Shaping a nanobody against a SnoaL-like protein

An aspartate sits on a helix of the SnoaL-like protein from Ilumatobacter fluminis, its negative charge set between a greasy valine and leucine. Arginines and glutamates fill out much of the surrounding surface. This patch is the target for a 116-residue nanobody.

Target sequence: MSIDLDRLRAELHASHELGDRRRYGELMAEHWGPSVTVMHEPANPNDKSLTVDEMLEARRRTEERMKTNMPDARYVRIYSRVIANVIYLMFDRVGTSSDGDEVVTPICTRITIEDDRISQVVFNIAPDN

Starting nanobody: QVQLVESGGGLVQPRGSLRLSCAASGFISDVILFSWYRQAPGKEREMVSTIVVSSGSTNYSDSVKGRFTISRDNAKNTVYLHMNSLKPEDTAVYYCNAYRPSGKPWGQGTQVTVSS

In silico complex, binder last:
């Protein structure tokens, strides 16, 4: 049974609208390939291939940091689209820094599907550090 | 709180089989992934197999692919690792793990020893 890219796009989109990080993690895990190349633009030291358990652990660590550093973080201005075998998901992460300043971080996530599973994820996001 | 209890380890001859069990209890409704890991003496803990709760999708390390099978009994909240064609290099303490957004609890481990 072939993967329905537009349905997956719509579910990923909705998970961001609802702030449902658990649902996003489930969708990514459900479709995660045996070893997925995870990259950033610009590149950073965390670029590597991840198994599903490594991906989920990385998300947990990031969510713990966000709970401490920006507990009011939310996603706005969400746009998503399928082009060929790639899901594009773009949004702004908005929240308050520890210094009390409003922070807006534009993010683009590109998710490549090969052989009915995610094979690559690329994040366009400025590094936090 | 989630509690994980592994069982089924033991001493087995090469090319033998074992079934490990991981009984999960507590607040398991937010578990996304169950995994088996193993750690041999002097080595780092390594992933053996995973199963996604929502879909049943499985993954295996290359070292066990084709020999081991992960499965889950939803009614019993138990995850199994069926190990076939066992080799001395499979000797390790095997750990069950549950991934939750709130944490990643581990079991106490069960020893598997494959005689040389």
């Amino acid at each position: 049974m072939s993967i329905d890219l537009d349905r997956l796009r719509a579910e990923l989109h909705a998970s961001h609208e609802l702030g449902d990080r658990r649902r996003y993690g489930e969708l990514m895990a459900e479709h995660w390939g045996p070893s997925v190349t995870v990259m950033h633009e610009p590149a950073n030291p965390n670029d590597k291939s991840l198994t599903v358990d490594e991906m989920l652990e990385a998300r947990r660590r990031t969510e713990e940091r966000m709970k401490t550093n920006m507990p009011d973080a939310r996603y706005v201005r969400i746009y998503s689209r399928v082009i060929a075998n790639v899901i594009y998901l773009m949004f702004d992460r908005v929240g308050t820094s520890s210094d009390g300043d409003e922070v807006v971080t534009p993010i683009c996530t590109r998710i490549t599907i090969e052989d009915d599973r995610i094979s690559q994820v690329v994040f366009n996001i400025a590094p936090d550090n | 709180q989630v509690q994980l209890v592994e069982s089924g380890g033991g001493l087995v001859q090469p090319r033998g089989s074992l079934r490990l069990s991981c009984a999960a209890s507590g607040f398991i409704s937010d578990v996304i992934l169950f995994s088996w890991y193993r750690q041999a003496p002097g080595k780092e803990r390594e992933m053996v197999s995973t199963i996604v709760v929502s879909s049943g999708s499985t993954n295996y390390s290359d070292s066990v692919k084709g020999r081991f099978t992960i499965s889950r009994d939803n009614a019993k909240n138990t995850v199994y690792l069926h190990m076939n064609s066992l080799k001395p290099e499979d000797t390790a303490v095997y750990y069950c793990n549950a991934y939750r957004p709130s944490g990643k609890p581990w079991g106490q481990g069960t020893q598997v020893t494959v005689s040389s």

All structures and effects on binding described here come from computation, not experiment. Residues are numbered sequentially along each chain, without an antibody numbering scheme.

That aspartate is the target's Asp53, and at the start the nanobody's Leu33, Tyr37, Met47 and Thr50 gather around it. Of the binding loops, CDR1 reaches the target's Arg22 and Glu26, CDR2 its Ala29 and Glu30, and CDR3 its Arg22, Leu56 and Arg60. Every substitution is in the nanobody, and each mutant is built on and compared with the best so far, the working design.

What does Pro101Leu do in CDR3? Prediction: it is neutral. The proline rests against the target's Arg22, and leucine extends that contact to Arg21. Elsewhere, the nanobody's Ile32 also meets Arg22, and its Ser57 hydrogen-bonds to the backbone of the target's Glu30. The extra contacts bring no clear benefit, so proline stays.

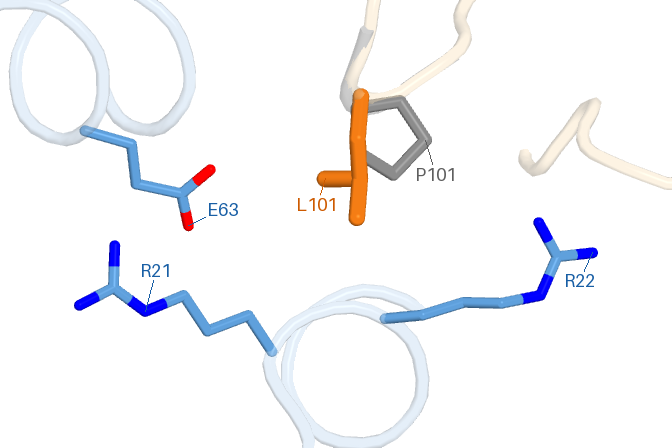
Pro101Leu near target Arg21, Arg22 and Glu63, with the old side chain gray, the new one orange and target residues blue. Here and below, any dashes link polar atoms that lie close in one sampled model; some don't hold up in repeat predictions, and the text doesn't count them.

How does Ser55Gly + Asn59Val + Pro101Trp fare? Prediction: the combination is deleterious. The mutant has no reliable placement on the target. Beforehand, Ser55 lies against the target's Glu30, Asn59 grazes a patch including Trp32 and Arg117, and Pro101 meets Arg22. Removing two polar side chains or adding a bulky ring could each matter, and this mutant cannot separate them. None is kept.

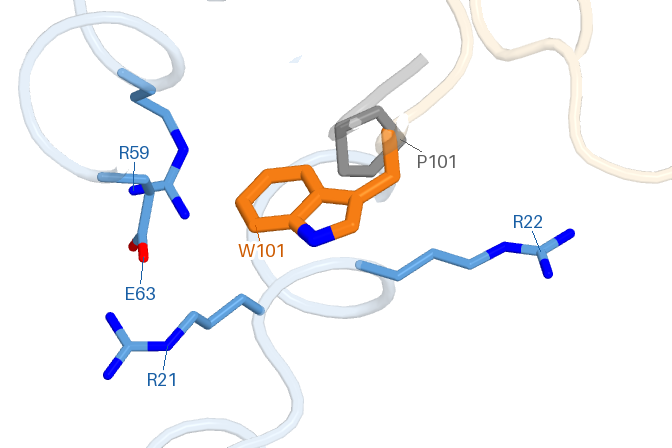
Pro101Trp with target Arg21, Arg22, Arg59 and Glu63.

What happens with Tyr99Ile, also in CDR3? Prediction: it boosts binding greatly. Tyrosine lies against the target's Leu56 and Arg60 and hydrogen-bonds to the Leu56 backbone. Isoleucine gives up that bond and sits against Asp53 and Leu56 instead. The nanobody's Asp30 gains a backbone hydrogen bond to the target's Arg22, while Ile32 leaves the target's Glu26 and Pro101 draws away from Arg22. A compact hydrophobic side chain seems to suit this helix better than a long aromatic one, perhaps by letting the loops settle differently. Ile99 enters the working design.

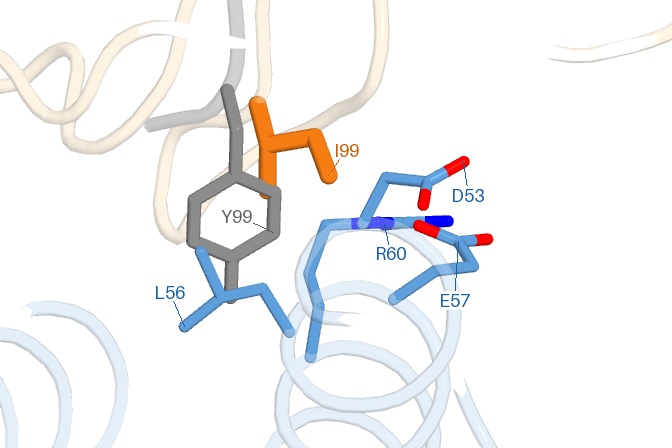
Tyr99Ile with target Asp53, Leu56, Glu57 and Arg60.

What about Val52Leu in CDR2? Prediction: it is beneficial. Valine covers the target's Ala29, and leucine, one carbon longer, reaches Glu30 as well. The nanobody's Asn59 takes up a contact with the target's own Val52 as Leu33 lets go of it. Alanine's small side chain leaves room on the helix, which leucine plausibly fills while leaning on the nonpolar stem of the glutamate. Leu52 is carried forward.

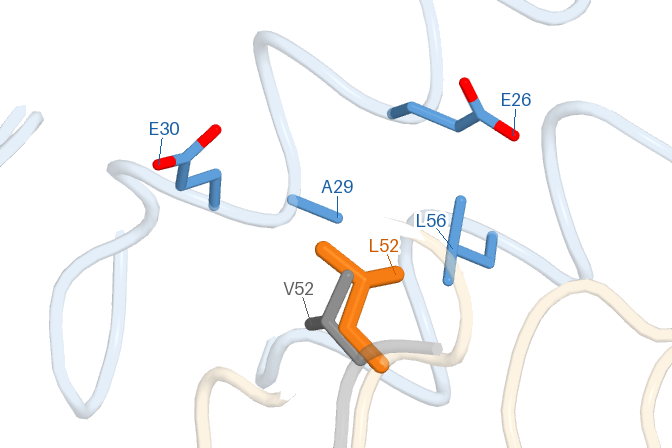
Val52Leu with target Glu26, Ala29, Glu30 and Leu56.

How does Ser54His, two positions along, play out? Prediction: it is highly damaging. Serine fits against the target's Glu26, whereas with histidine the complex has no dependable arrangement. Histidine can pair with glutamate in principle, but its ring may need more room than this spot offers. Serine remains.

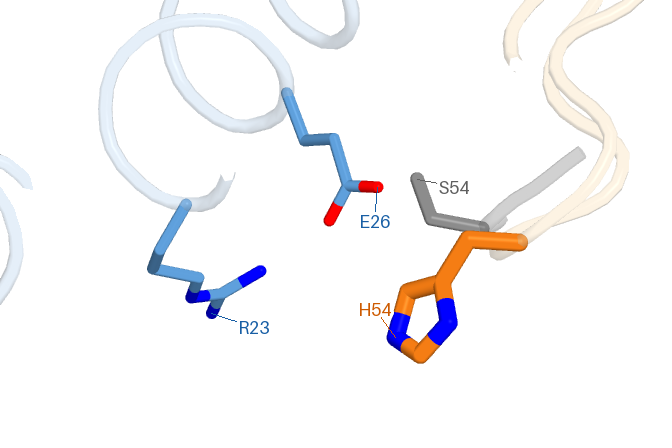
Ser54His with target Arg23 and Glu26.

What comes of Ile32Leu + Ser57Thr + Lys104Arg, one substitution in each loop? Prediction: together they are advantageous. Ile32, by now resting on the target's Leu56, gives way to a leucine lying along Arg22 and Glu26. Ser57 sits against the target's Glu30, which threonine only brushes. Arginine at 104 keeps lysine's contact with the target's Glu57 and adds a salt bridge to Asp53. Both the repacking and the charge pair make chemical sense, but neither can be credited alone. All three substitutions join the working design.

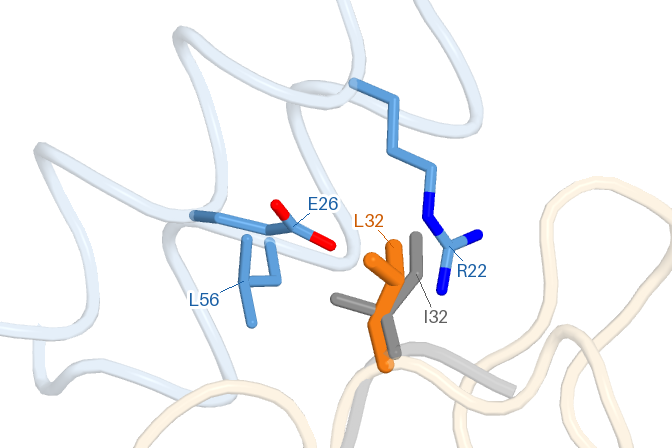
Ile32Leu with target Arg22, Glu26 and Leu56.

What is the effect of Gly103Gln in CDR3? Prediction: it is tolerated, with no clear gain. Glycine and glutamine both only skim the target's Arg60. The neighboring Arg104 loses its salt bridge to the target's Asp53, which suggests that this bond is not indispensable. The working design keeps glycine.

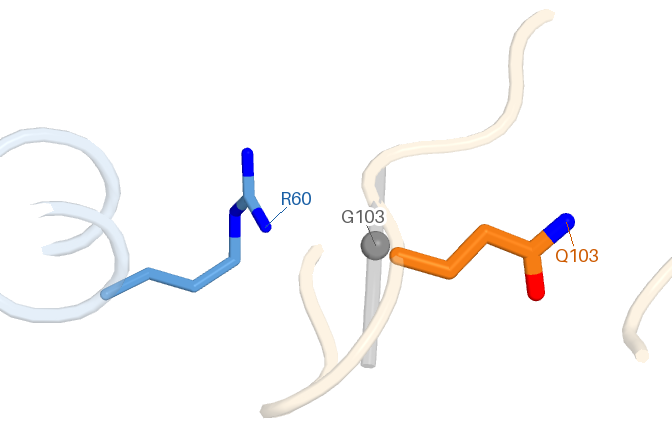
Gly103Gln with target Arg60.

Where does Val31Tyr + Leu52Asn + Ser55Arg lead? Prediction: it diminishes binding severely. No credible pose emerges. In the working design, Val31 makes a backbone hydrogen bond to the target's Arg22, Leu52 covers Ala29 and Glu30, and Ser55 also meets Glu30. Asparagine puts a polar amide on a hydrophobic contact, and the other two add considerable bulk. Any of these might outweigh arginine's attraction to the glutamate, and the set is dropped.

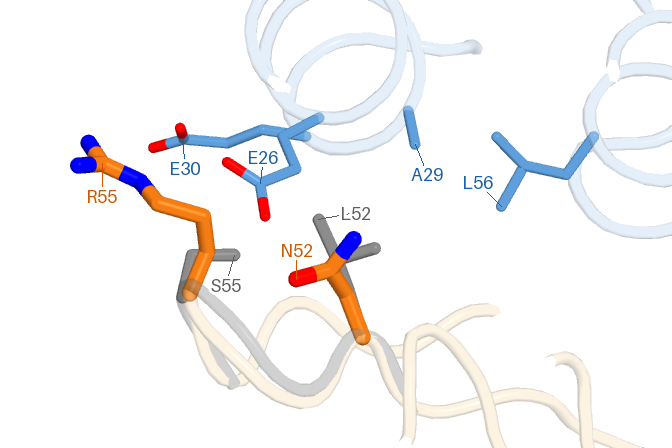
Leu52Asn and Ser55Arg laid onto the earlier design's pose, with target Glu26, Ala29, Glu30 and Leu56.

And Val31Glu + Leu33Ile + Arg104Asp? Prediction: this trio is very harmful. The model cannot place it with any certainty. The original residues hold the target's Arg22 (Val31), Asp53 and Leu56 (Leu33), and Asp53 and Glu57 (Arg104). Aspartate at 104 would face two like charges, making repulsion a reasonable suspect, although the new charge at 31 and the altered branching at 33 may contribute. The working design is unchanged.

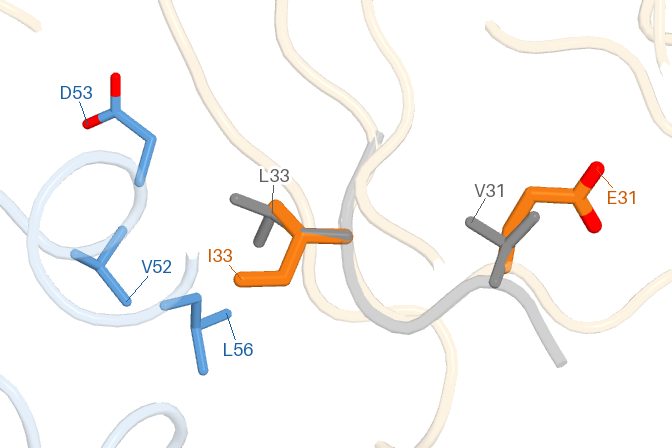
Leu33Ile and Val31Glu laid onto the earlier design's pose, with target Val52, Asp53 and Leu56.

What does Leu33Ala do by itself? Prediction: it is strongly deleterious. Leucine presses against the target's Asp53 and Leu56, and trimming it to a methyl group leaves no convincing complex. Alanine is probably too short to reach them, opening a gap in the middle of the interface. Leu33 is retained.

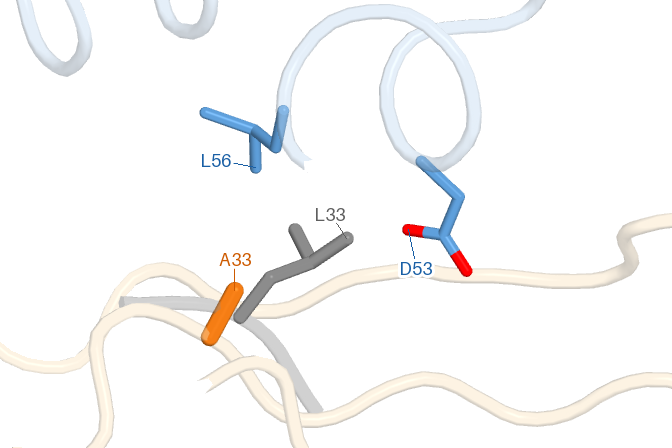
Leu33Ala with target Asp53 and Leu56.

How does Arg104Asn fare alone? Prediction: binding is greatly diminished. Arginine spans the target's Asp53 and Glu57, while the asparagine mutant finds no well-defined position. Since lysine serves here earlier, and Gly103Gln loses the salt bridge without clear cost, the likely need is for length and positive charge more than for one particular bond. Arginine stays.

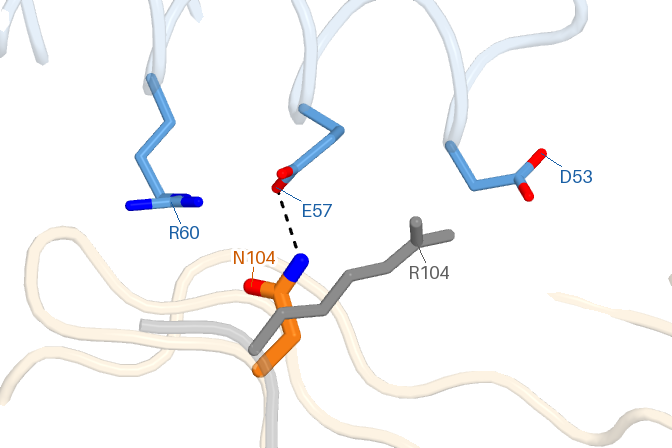
Arg104Asn with target Asp53, Glu57 and Arg60.

What follows from Ser54Asp + Ser102Tyr + Arg104Pro? Prediction: the combination is severely damaging. Its placement on the target is unresolved. Aspartate brings a negative charge to where Ser54 meets the target's Glu26, and tyrosine replaces a serine that only grazes Arg60 and Glu64. Proline removes the positive charge facing Asp53 and Glu57 and constrains the backbone. The substitutions at 54 and 104 fit the earlier losses at those positions, but the blame cannot be apportioned. None is adopted.

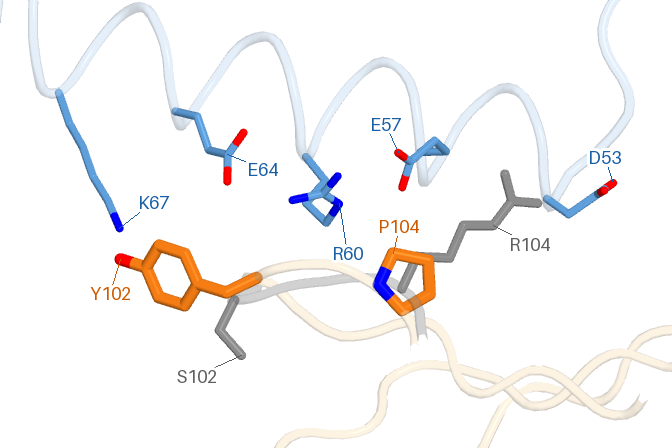
Ser102Tyr and Arg104Pro laid onto the earlier design's pose, with target Asp53, Glu57, Arg60, Glu64 and Lys67.

What does Thr58Glu change in CDR2? Prediction: it is harmless, though no more helpful than threonine. Neither side chain keeps a consistent contact with the target, which probably explains why an added charge matters so little. Threonine is kept.

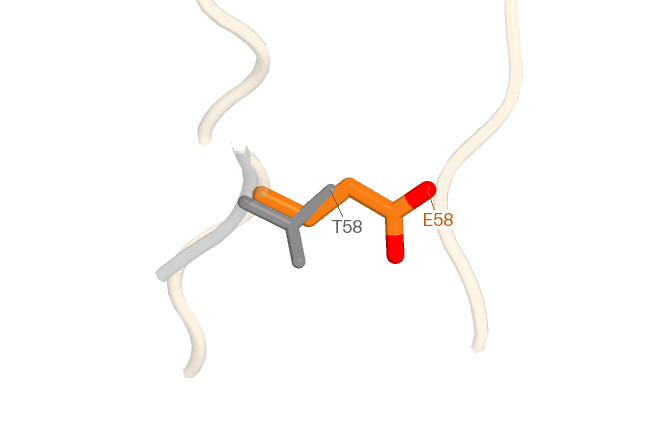
Thr58Glu, with no target residue close enough to be drawn.

How about Leu52Thr + Ser102Thr + Gly103Ser? Prediction: the set is strongly deleterious. Threonine at 52 still meets the target's Ala29 but falls short of Glu30, while positions 102 and 103 remain only lightly engaged. In CDR1, Asp30 and Val31 lose their backbone hydrogen bonds to the target's Arg22, and Leu32 loses its contact there too. New contacts form, from the nanobody's Ser29 to Arg22, Leu33 to the target's Val52, and Ser54 to Glu30, but apparently do not compensate. A shorter residue at 52 is a plausible cause, though it is not isolated. All three are set aside.

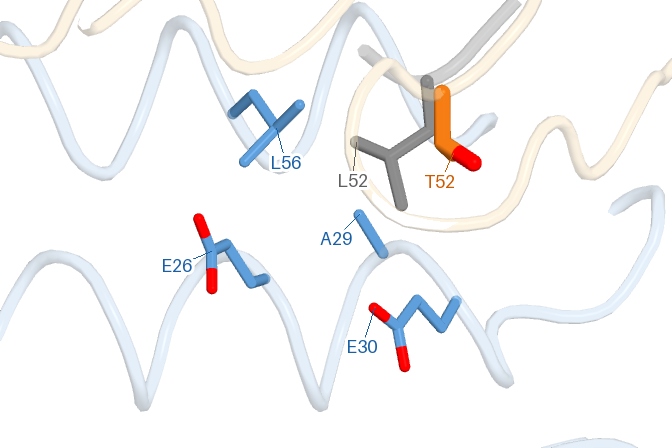
Leu52Thr with target Glu26, Ala29, Glu30 and Leu56.

What does Pro101Trp do on its own? Prediction: it is very harmful. Proline now only brushes the target's Arg22 and Arg60, whereas tryptophan lies against Arg21 and Glu63. The backbone hydrogen bond to Arg22 passes from the nanobody's Asp30 to Ser29. The large ring may push the loops out of place, as the smaller leucine is tolerated here in the starting design. Proline remains.

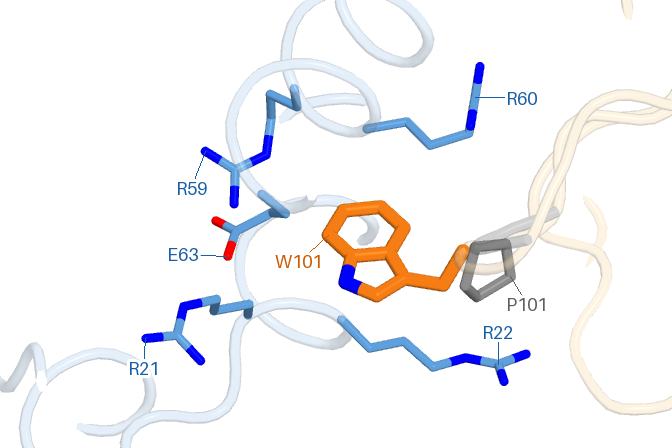
Pro101Trp with target Arg21, Arg22, Arg59, Arg60 and Glu63.

What happens with Val31Pro in CDR1? Prediction: it diminishes binding sharply. The backbone hydrogen bond to the target's Arg22 survives, but the nanobody's Met47 parts from the target's Asp53 and its Asn59 from the target's Val52. Local contacts do not explain the loss, though a stiffer loop might tilt the whole nanobody. Valine stays.

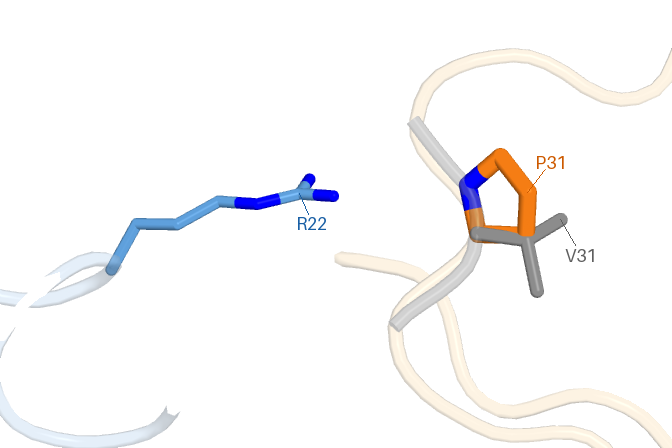
Val31Pro with target Arg22.

The best design overall carries Ile32Leu + Val52Leu + Ser57Thr + Tyr99Ile + Lys104Arg. It is predicted to bind far better than the starting nanobody, with a confidently modelled interface.

Final nanobody: QVQLVESGGGLVQPRGSLRLSCAASGFISDVLLFSWYRQAPGKEREMVSTILVSSGTTNYSDSVKGRFTISRDNAKNTVYLHMNSLKPEDTAVYYCNAIRPSGRPWGQGTQVTVSS

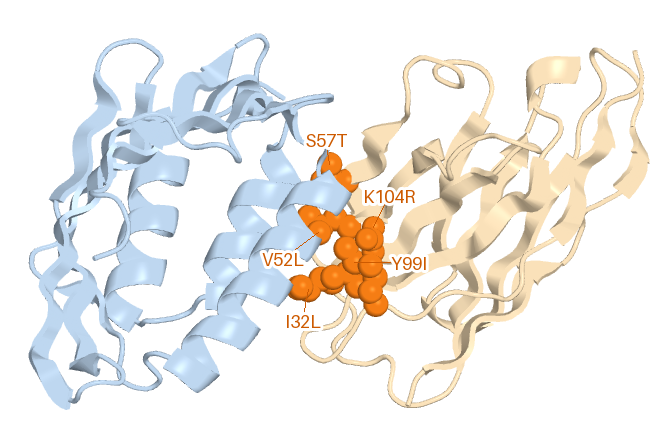
The whole final complex, with the target pale blue, the nanobody pale orange and side chains that differ from the start as orange spheres.

For this target, the predictions favor aliphatic side chains against the helix bearing Asp53 and Leu56: a full-sized leucine at nanobody position 33 and isoleucine in place of tyrosine at 99. Around them, the nanobody's Tyr37 hydrogen-bonds to Asp53, Met47 and Thr50 lie against it, and Asn59 bonds to the target's Arg117, though none of these four is tested alone. Position 104 appears to need a long, positive side chain facing the target's Asp53 and Glu57.

Along the target's Arg22 to Glu30, the predictions favor leucine at nanobody position 52 and a small serine at 54. They also favor a CDR1 that holds Arg22 through the backbone of Asp30 and Val31, with Leu32 alongside. The substitutions to avoid on their own are alanine at 33, asparagine at 104, histidine at 54, proline at 31 and tryptophan at 101. Negative charge facing the target's acidic residues and polar replacements at 52 also look unfavorable, though only in combinations. Positions 58 and 103 each accept a larger polar residue, with no predicted gain.